# Antibody Fv designs against a tyrosine-type recombinase/integrase

## Sequences and site

Target, a tyrosine-type recombinase/integrase from Alphaproteobacteria, possibly a single domain of it: MARIPTPERLPVVLSTEEVALLLAHAPNLKYRAVLSIAYGCGLWVSEVAHLKVADIDSARMLIRVEQGKGRKDRYVMLAPDLLDLLRRWWKERRPQDWLFPGLHLIDF

Starting Fv: VH: QVQLLESGGKLVKPGGSLRLSCAASGFTSDNGKDIWIRQAPGKGLEWISYISRNSDSIIYADSLMGRFTISRDNAKNSLYLQMNSLRTEDTAVYYCARDSLYRGRDNNRLILLVHWGQGTLVTVSS VL: DIVMTQSPLSLPVTPGEPASISCRSSQSLFIIIGYYVLEWYLQKPGQSPQLLIYLASKRFSGVPDRFSGSGSGTDFTLKISRVEAEDAGVYYCMQLMDTPRTFGGGTKVEIK

This is the structural model for those sequences.
């Protein structure tokens, strides 16, 4: 069973409805996209920070999460609406290698 | 018991400047935003600017073309909008508004834009 | 900026009959699975706007259940199942996907 990461420093009892409004009040599209992946795909924010553009597989609707140290990569579902959000982010920033360049984990 | 009250709206000539104030009474929301929204006569609502409680996040609508500055004074619990190089198109009622933390039907904690002032009219005319 | 387009611009309604207002956004308002960051406001004559619906479909406290919101992606609807006289005013949708926030052009609901 895939591990479902808990977002660091957020209340355990926060509903998805509360999360949605929190995301709407995020300071910019970058942080909104990062948090949408974290909550929507069950990833740690640190895992999201290490995503590359190449990890987004729109043909198979998957996101590759690199495990490191010779461990096998894991894959999570990429919902169509989340892909649309990421495409908006891509159009705004045009990232080449890291999906979220200049992302600082302290900002969360 | 939260109340927002705009002031400073008046008739100004094109090219002039005007400073609007919004006095807040009641509670401070650490997670809320203070917002200016305007409505030209007979027209719809236009979101124009917001500022975070710490003044560390400030956004303007592009239509302002850098002519307006939002600020706040937390000691006076006041929000300001400095308007420069005014044009006839800036004629509007200006509202201040503030997010508040609210509990929904499922006892969820939600940040919603519930509190609006009554508005202050700015007229820019020769 | 995200463009919000409302229709119709004017909606005369007989009391007791349903009303339906459309709002379309130039970009998806998806924020998380199951939720879109769209709000509906009512501005009654001579009053400041008041919040009706948040997250496209959730009624704010005190809003009668004759009001309902629906939609997804870029296409959203506000429905009033049986219009009452107090429902007259201008209805606005607003997106919270991007800054600046943007409103639709408004739909004036008039009681015939």
């Amino acid at each position: 069973m895939a591990r479902i990461p808990t977002p660091e420093r957020l209340p355990v009892v926060l509903s998805t409805e509360e999360v949605a409004l929190l995301l709407a009040h995020a300071p910019n599209l970058k942080y909104r996209a990062v948090l949408s992946i974290a909550y929507g795909c069950g990833l740690w924010v640190s895992e999201v920070a290490h995503l590359k553009v190449a990890d987004i597989d729109s043909a198979r609707m998957l996101i590759r999460v690199e495990q490191g140290k010779g461990r096998k990569d894991r894959y999570v579902m990429l919902a169509p609406d989340l892909l649309d959000l990421l495409r908006r982010w891509w159009k705004e920033r045009r990232p080449q290698d890291w999906l979220f360049p200049g992302l600082h984990l302290i900002d969360f | 018991q939260v109340q927002l009250l705009e002031s400073g709206g008046k008739l100004v000539k094109p090219g002039g400047s005007l400073r609007l104030s919004c006095a807040a009474s009641g509670f401070t929301s650490d997670n809320g935003k203070d917002i200016w929204i305007r409505q030209a006569p007979g027209k719809g609502l236009e979101w124009i600017s917001y500022i975070s409680r710490n003044s560390d996040s400030i956004i303007y609508a592009d239509s302002l073309m850098g002519r307006f500055t939002i600020s706040r004074d937390n000691a006076k619990n006041s929000l300001y909008l400095q308007m420069n190089s005014l044009r006839t198109e800036d004629t509007a009622v200006y509202y201040c508004a503030r997010d508040s933390l609210y509990r929904g039907r499922d006892n969820n904690r939600l940040i919603l834009l519930v509190h609006w002032g009554q508005g202050t009219l700015v007229t820019v005319s020769s | 900026d995200i463009v919000m387009t409302q229709s119709p611009l004017s909606l005369p309604v007989t009391p007791g009959e349903p009303a339906s207002i459309s709002c379309r956004s130039s970009q998806s308002l998806f924020i998380i699975i199951g939720y879109y960051v769209l709000e509906w406001y009512l501005q009654k004559p001579g009053q400041s706007p008041q919040l009706l619906i948040y997250l496209a479909s959730k009624r704010f406290s005190g809003v009668p259940d004759r009001f309902s919101g629906s939609g997804s992606g870029t296409d959203f609807t506000l429905k009033i199942s049986r219009v009452e006289a107090e429902d007259a005013g201008v209805y606005y949708c607003m997106q919270l996907m991007d800054t600046p926030r943007t409103f639709g052009g408004g739909t004036k609901v008039e009681i015939k």

The site centered on a target helix running from Thr16 to His25, with acidic Glu17 and Glu18 beside nonpolar Ala20, Leu21, Leu23 and Ala24. The VH CDR-H3 loop and the VL loops shared this helix, and VL also reached the target's Arg32, Asp81 and Arg88. Numbering is sequential along each chain, and binder residues are marked VH or VL. Every structure and binding outcome described here came from computation, and none was measured. The starting design served as the first running best.

## The VL loops

Changing VL leucine 96 to phenylalanine left the predicted hold on the target looser than that of the running best. The leucine had only grazed the target's Ala24, His25 and Arg32, and the candidate could not be placed on the target with confidence. An aromatic ring may have been too bulky here, although such faint contacts explained little.

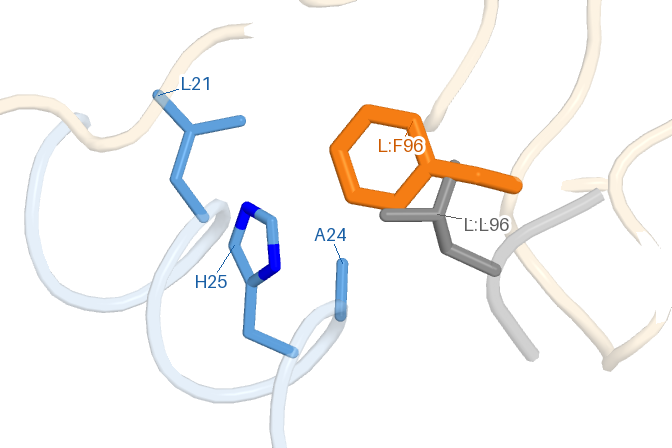
VL leucine 96 to phenylalanine near the target's Leu21, Ala24 and His25, with the old side chain gray, the new one orange and target residues blue. Each close-up shows one of several predicted models, with close polar atoms joined by dashes; a bond that most other predictions lack is treated as absent in the text.

With VL isoleucine 31 changed to alanine and VL methionine 97 to glutamate, the candidate likely ranked far below the running best as a binder. VL Ile31 had rested against the target's Ala20, Leu23 and Arg32, while VL Met97 had made a backbone hydrogen bond with Arg32. No reliable complex emerged. Alanine would remove much of the nonpolar surface and glutamate would add a charge beside it, but their effects could not be separated.

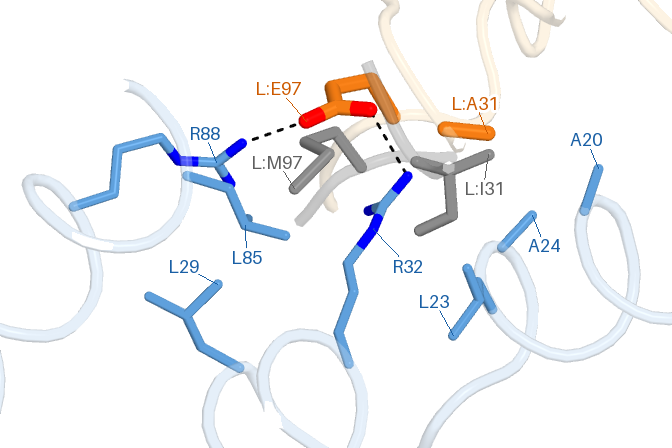
VL isoleucine 31 to alanine and VL methionine 97 to glutamate, with the target's Ala20, Leu23, Arg32 and Arg88.

Once VL leucine 55 was changed to arginine, the target was expected to be held far more weakly. The leucine had lain against the target's Glu17, Ala20 and Leu21, and the candidate's binding position was uncertain. Although a nearby glutamate might seem to invite a positive charge, this spot probably called for a compact nonpolar side chain.

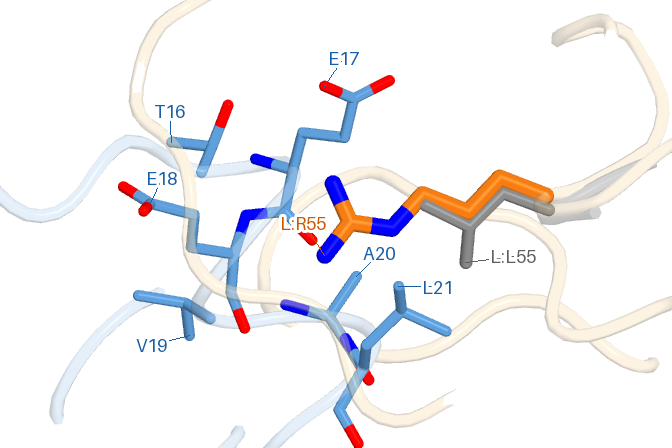
VL leucine 55 to arginine, laid onto the earlier design's pose, beside the target's Glu17, Ala20 and Leu21.

The modeled complex suggested that changing VL serine 28 to arginine tightened binding. The serine had made no consistent contact, whereas the arginine lay against the target's Asp81 and formed a salt bridge with it. VL Ile32 also gained contact with the target's Gly40. The long, positive side chain apparently reached an acid that serine could not, without displacing an existing contact. This candidate became the running best.

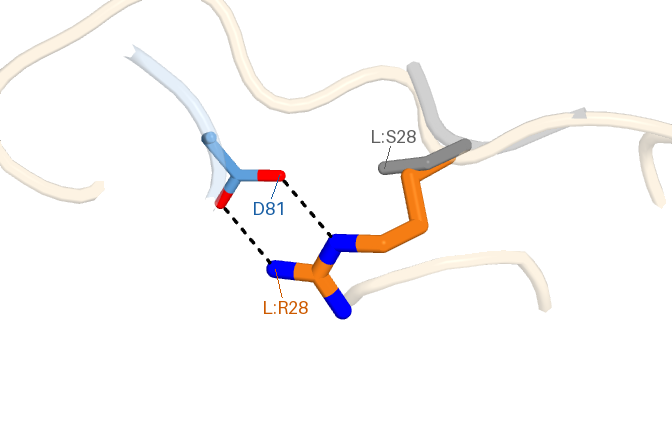
VL serine 28 to arginine beside the target's Asp81, with the old binder laid onto the new pose.

## CDR-H3 and its VL neighbors

For the candidate changing VH aspartate 99 to histidine and VL valine 37 to methionine, predicted engagement of the target waned sharply. The aspartate's hydrogen bond to the target's His25 gave way to simple packing, while the methionine touched Ala24 as the valine had. Elsewhere, VL Ile32 lost its contacts with the target's Leu23, Tyr39 and Gly40. Either the missing hydrogen bond or crowding of CDR-L1 by the longer methionine could have been responsible.

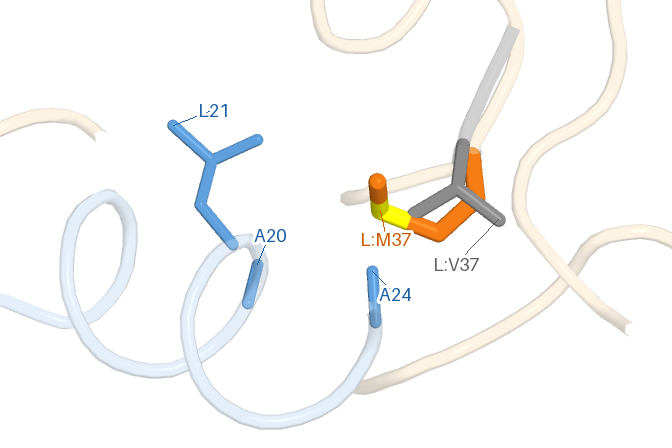
VL valine 37 to methionine, with the target's Ala20, Leu21 and Ala24.

Changing VH arginine 109 to proline and VL tyrosine 54 to arginine left the modeled hold looser. The proline touched the target's Glu18 but lost the arginine's backbone hydrogen bond to it, consistent with proline having no amide hydrogen. VL Arg54 still met the target's Leu21, now with a charged side chain in place of a ring. The Fv shifted, VH Leu110 took up a backbone bond to Glu18, and VH Lys33 and Leu112 reached His25, while VH Asn108 lost Ser15, Glu17 and Glu18. Neither change could be blamed alone.

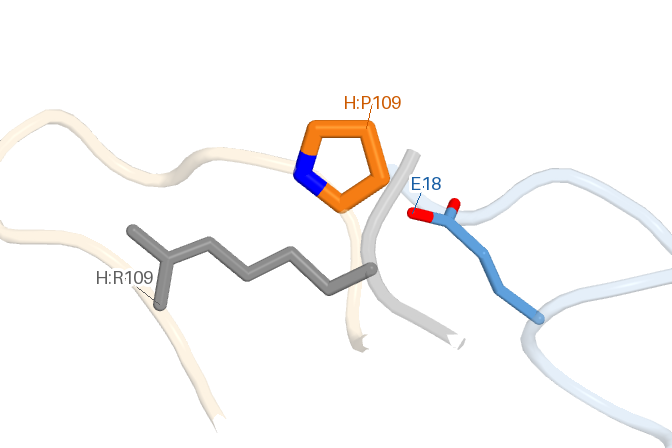
VH arginine 109 to proline beside the target's Glu18.

With VL arginine 101 changed to phenylalanine, the candidate likely ranked below the running best. The arginine had hydrogen-bonded to the backbone of the target's Ala24, and the phenylalanine found no lasting partner. The Fv moved, bringing VH Leu101 onto the target's Leu21, Leu22 and His25 and drawing VH Asn108 away. The arginine's hydrogen bond therefore seemed worth keeping, even though it had sat near the like-charged target Arg32 in the starting design.

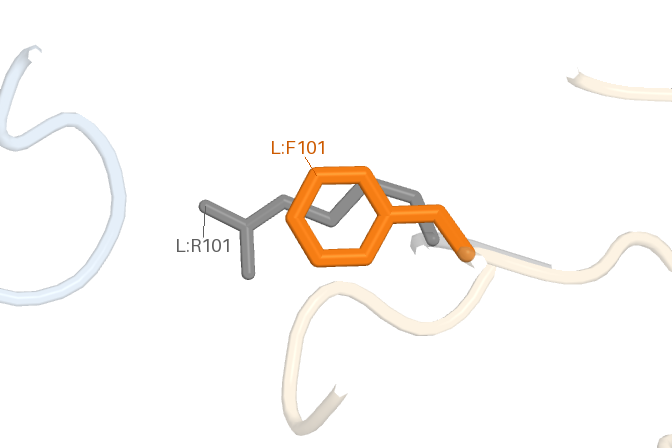
VL arginine 101 to phenylalanine, with the old binder laid onto the new pose and no target residue near enough to draw.

Once VH arginine 109 was changed to histidine and VL arginine 28 to leucine, the target was expected to be held far more weakly. The arginines had supplied a backbone hydrogen bond to the target's Glu18 and the salt bridge to Asp81, respectively, and no dependable complex was obtained without them. Leucine cannot form that bridge, and removing positive charge near both acids plausibly hurt, but each change's share was unresolved.

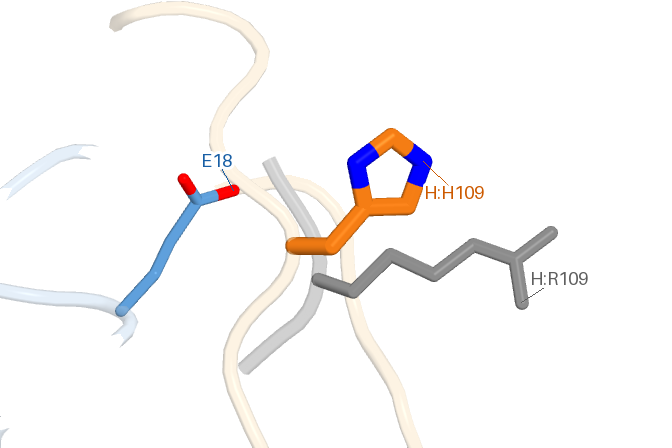
VH arginine 109 to histidine beside the target's Glu18.

The modeled complex suggested that changing VH asparagine 108 to glycine made little difference to binding. The asparagine had hydrogen-bonded to the target's Ser15 and Glu17 and lain against Glu18, whereas glycine merely brushed Glu18. The Fv also shifted, and VL Ile32 lost the target's Gly40. These polar contacts apparently contributed little overall, perhaps because water could replace them. The running best was retained.

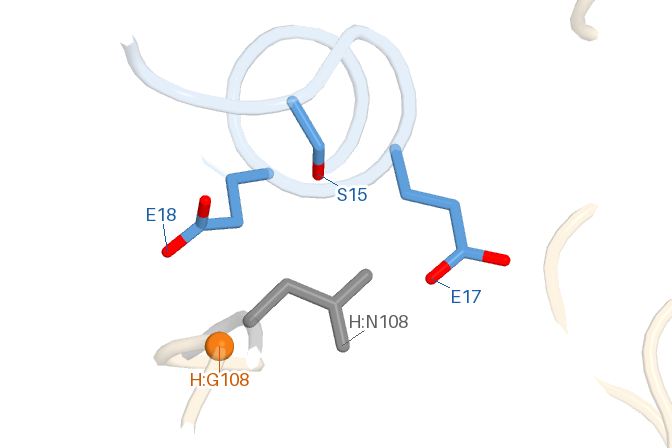
VH asparagine 108 to glycine, with the target's Ser15, Glu17 and Glu18.

For the candidate changing VH isoleucine 111 to leucine and VL leucine 55 to isoleucine, computed engagement fell steeply. VH Ile111 had contacted the target's His25 and VL Leu55 had covered Glu17, Ala20 and Leu21, but the candidate had no well-defined position. Both changes preserved size and nonpolar character and only moved a branch point. Side-chain shape thus appeared to matter at one or both positions.

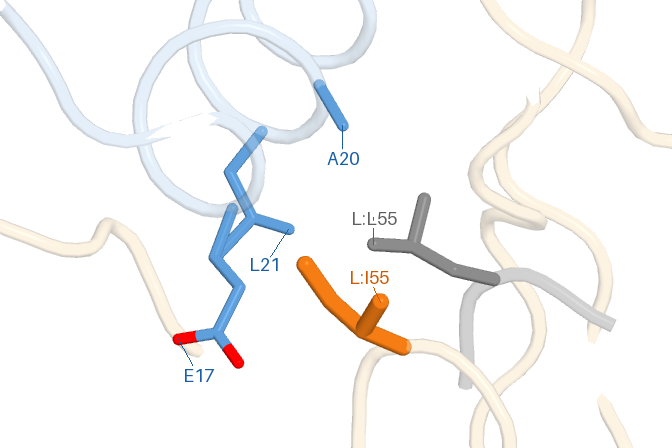
VL leucine 55 to isoleucine, with the target's Glu17, Ala20 and Leu21.

## The ends of the helix and the Pro27 loop

Changing VL isoleucine 33 to histidine left the predicted hold tighter. Both side chains lay against the target's Thr16, and the only other difference was that VL Met97 stopped packing against Arg32. A polar ring may have suited the threonine better, but the contacts did not explain the gain. This candidate became the running best, keeping VL Arg28.

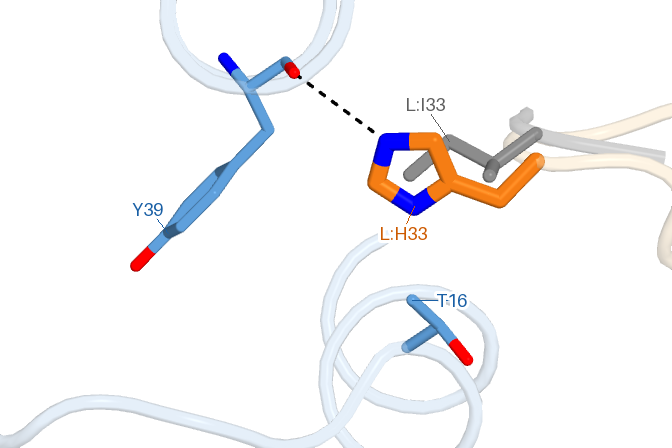
VL isoleucine 33 to histidine, with the target's Thr16 and Tyr39.

With VH asparagine 108 changed to aspartate and VL leucine 55 to glutamine, the candidate likely ranked far below the running best. The asparagine had been touching the target's Glu18 and the leucine its Glu17, Ala20 and Leu21, and the new complex could not be modeled confidently. Aspartate would bring negative charge toward the glutamates, while glutamine would set a polar amide on nonpolar surface. Either could have contributed.

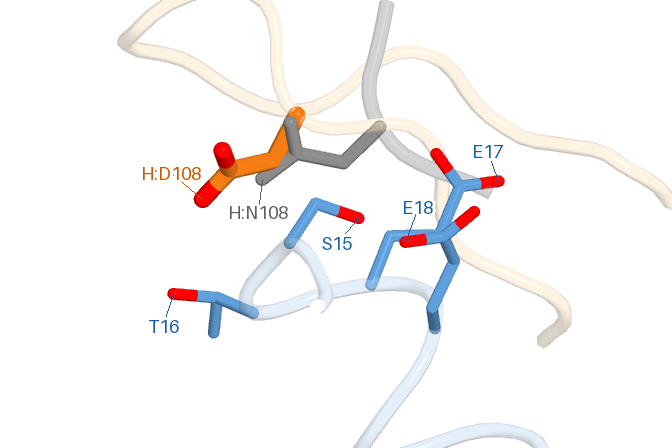
VH asparagine 108 to aspartate, with the target's Ser15, Thr16, Glu17 and Glu18.

Once VH serine 57 was changed to threonine, the target was expected to be held about as tightly as before. Each residue only skimmed the target's Pro27, so the added methyl group presumably found little to cover. The change was not carried forward.

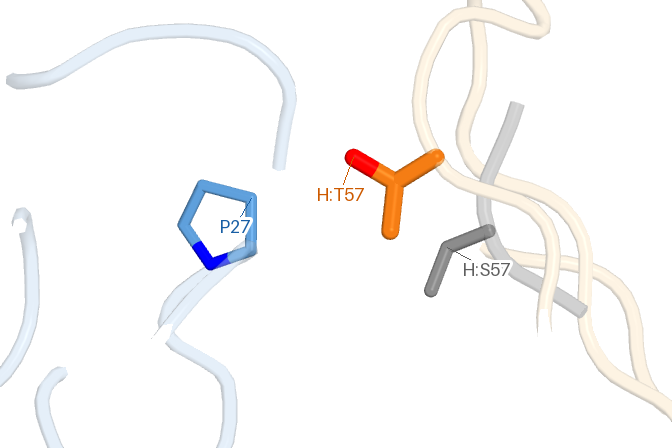
VH serine 57 to threonine near the target's Pro27.

The modeled complex suggested that changing VH leucine 112 to phenylalanine and VL threonine 99 to tryptophan tightened binding. The phenylalanine kept the leucine's contact with the target's Leu21 and extended to His25. The threonine had made no regular contact, whereas the tryptophan spread across the target's Asn28, Leu29 and Arg32. As the Fv shifted, VH Lys33, Ser57 and Leu101 gained contacts with His25, Pro27 and Leu21, respectively. VH Asn108 left Glu18, VH Arg109 lost its backbone bond there, and VH Leu110 left Leu21. The broader rings probably buried more surface, though neither was tested alone. Both entered the new running best.

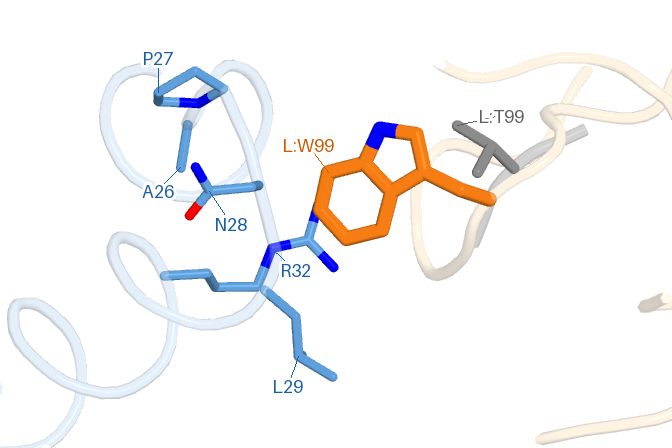
VL threonine 99 to tryptophan, with the target's Pro27, Asn28, Leu29 and Arg32.

For the candidate changing VH tyrosine 50 to phenylalanine, predicted engagement persisted essentially unchanged. The ring still rested on the target's Pro27, but the hydrogen bond to that residue's backbone was gone. The hydroxyl therefore seemed dispensable, and the running best kept its tyrosine.

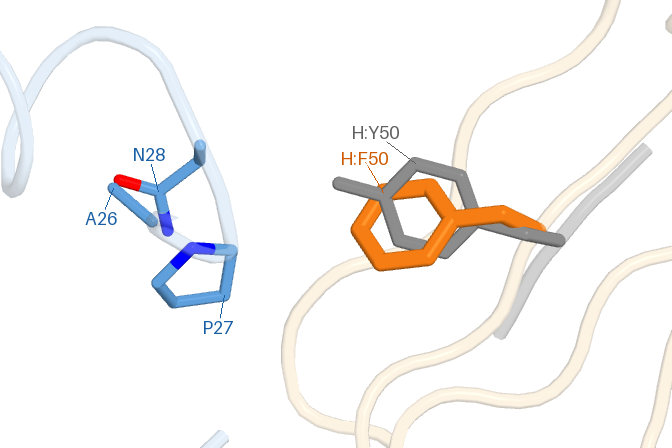
VH tyrosine 50 to phenylalanine, with the target's Ala26, Pro27 and Asn28.

## The complete interface

The best design overall carried VL Arg28, VL His33, VL Trp99 and VH Phe112. It had a confidently modeled interface and was predicted to bind far better than the starting Fv.

Final Fv: VH: QVQLLESGGKLVKPGGSLRLSCAASGFTSDNGKDIWIRQAPGKGLEWISYISRNSDSIIYADSLMGRFTISRDNAKNSLYLQMNSLRTEDTAVYYCARDSLYRGRDNNRLIFLVHWGQGTLVTVSS VL: DIVMTQSPLSLPVTPGEPASISCRSSQRLFIIHGYYVLEWYLQKPGQSPQLLIYLASKRFSGVPDRFSGSGSGTDFTLKISRVEAEDAGVYYCMQLMDWPRTFGGGTKVEIK

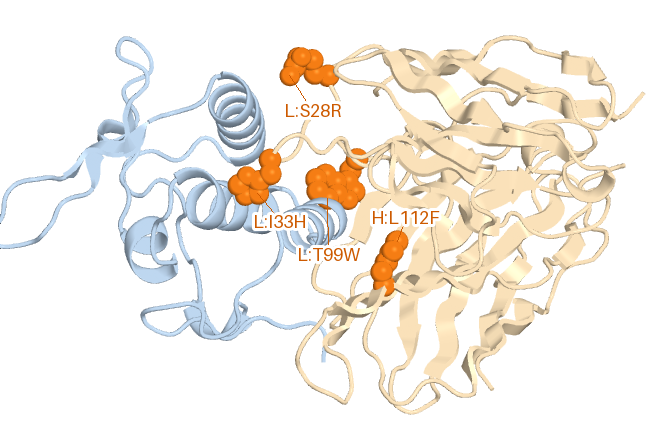
The whole final complex, with the target pale blue, the binder pale orange and side chains differing from the start as orange spheres.

The predictions favored close nonpolar packing along the target helix, with VL Ile31, Ile32, Val37 and Leu55 covering Val19, Ala20, Leu21, Leu23 and Ala24. Every candidate replacing VL Leu55 fared far worse in the models, although only arginine was tested alone. Aromatic residues were favored, as a pair, at VH 112 against Leu21 and His25 and at VL 99 against Asn28, Leu29 and Arg32. Histidine suited VL 33 beside Thr16.

Around this core, the models favored arginine at VL 28 for the target's Asp81 and at VL 101 for the Ala24 backbone. In the final complex, VH Arg109 and VL Lys58 also paired with Glu18 and Glu17, respectively. VH 108 tolerated glycine, VH 57 threonine and VH 50 phenylalanine, each without predicted gain. The predictions argued against phenylalanine at VL 96 or VL 101 and arginine at VL 55. Less directly, from paired changes, they argued against shrinking or reshaping the nonpolar core, removing positive charge near the target's acids, or adding negative charge beside Glu17 and Glu18.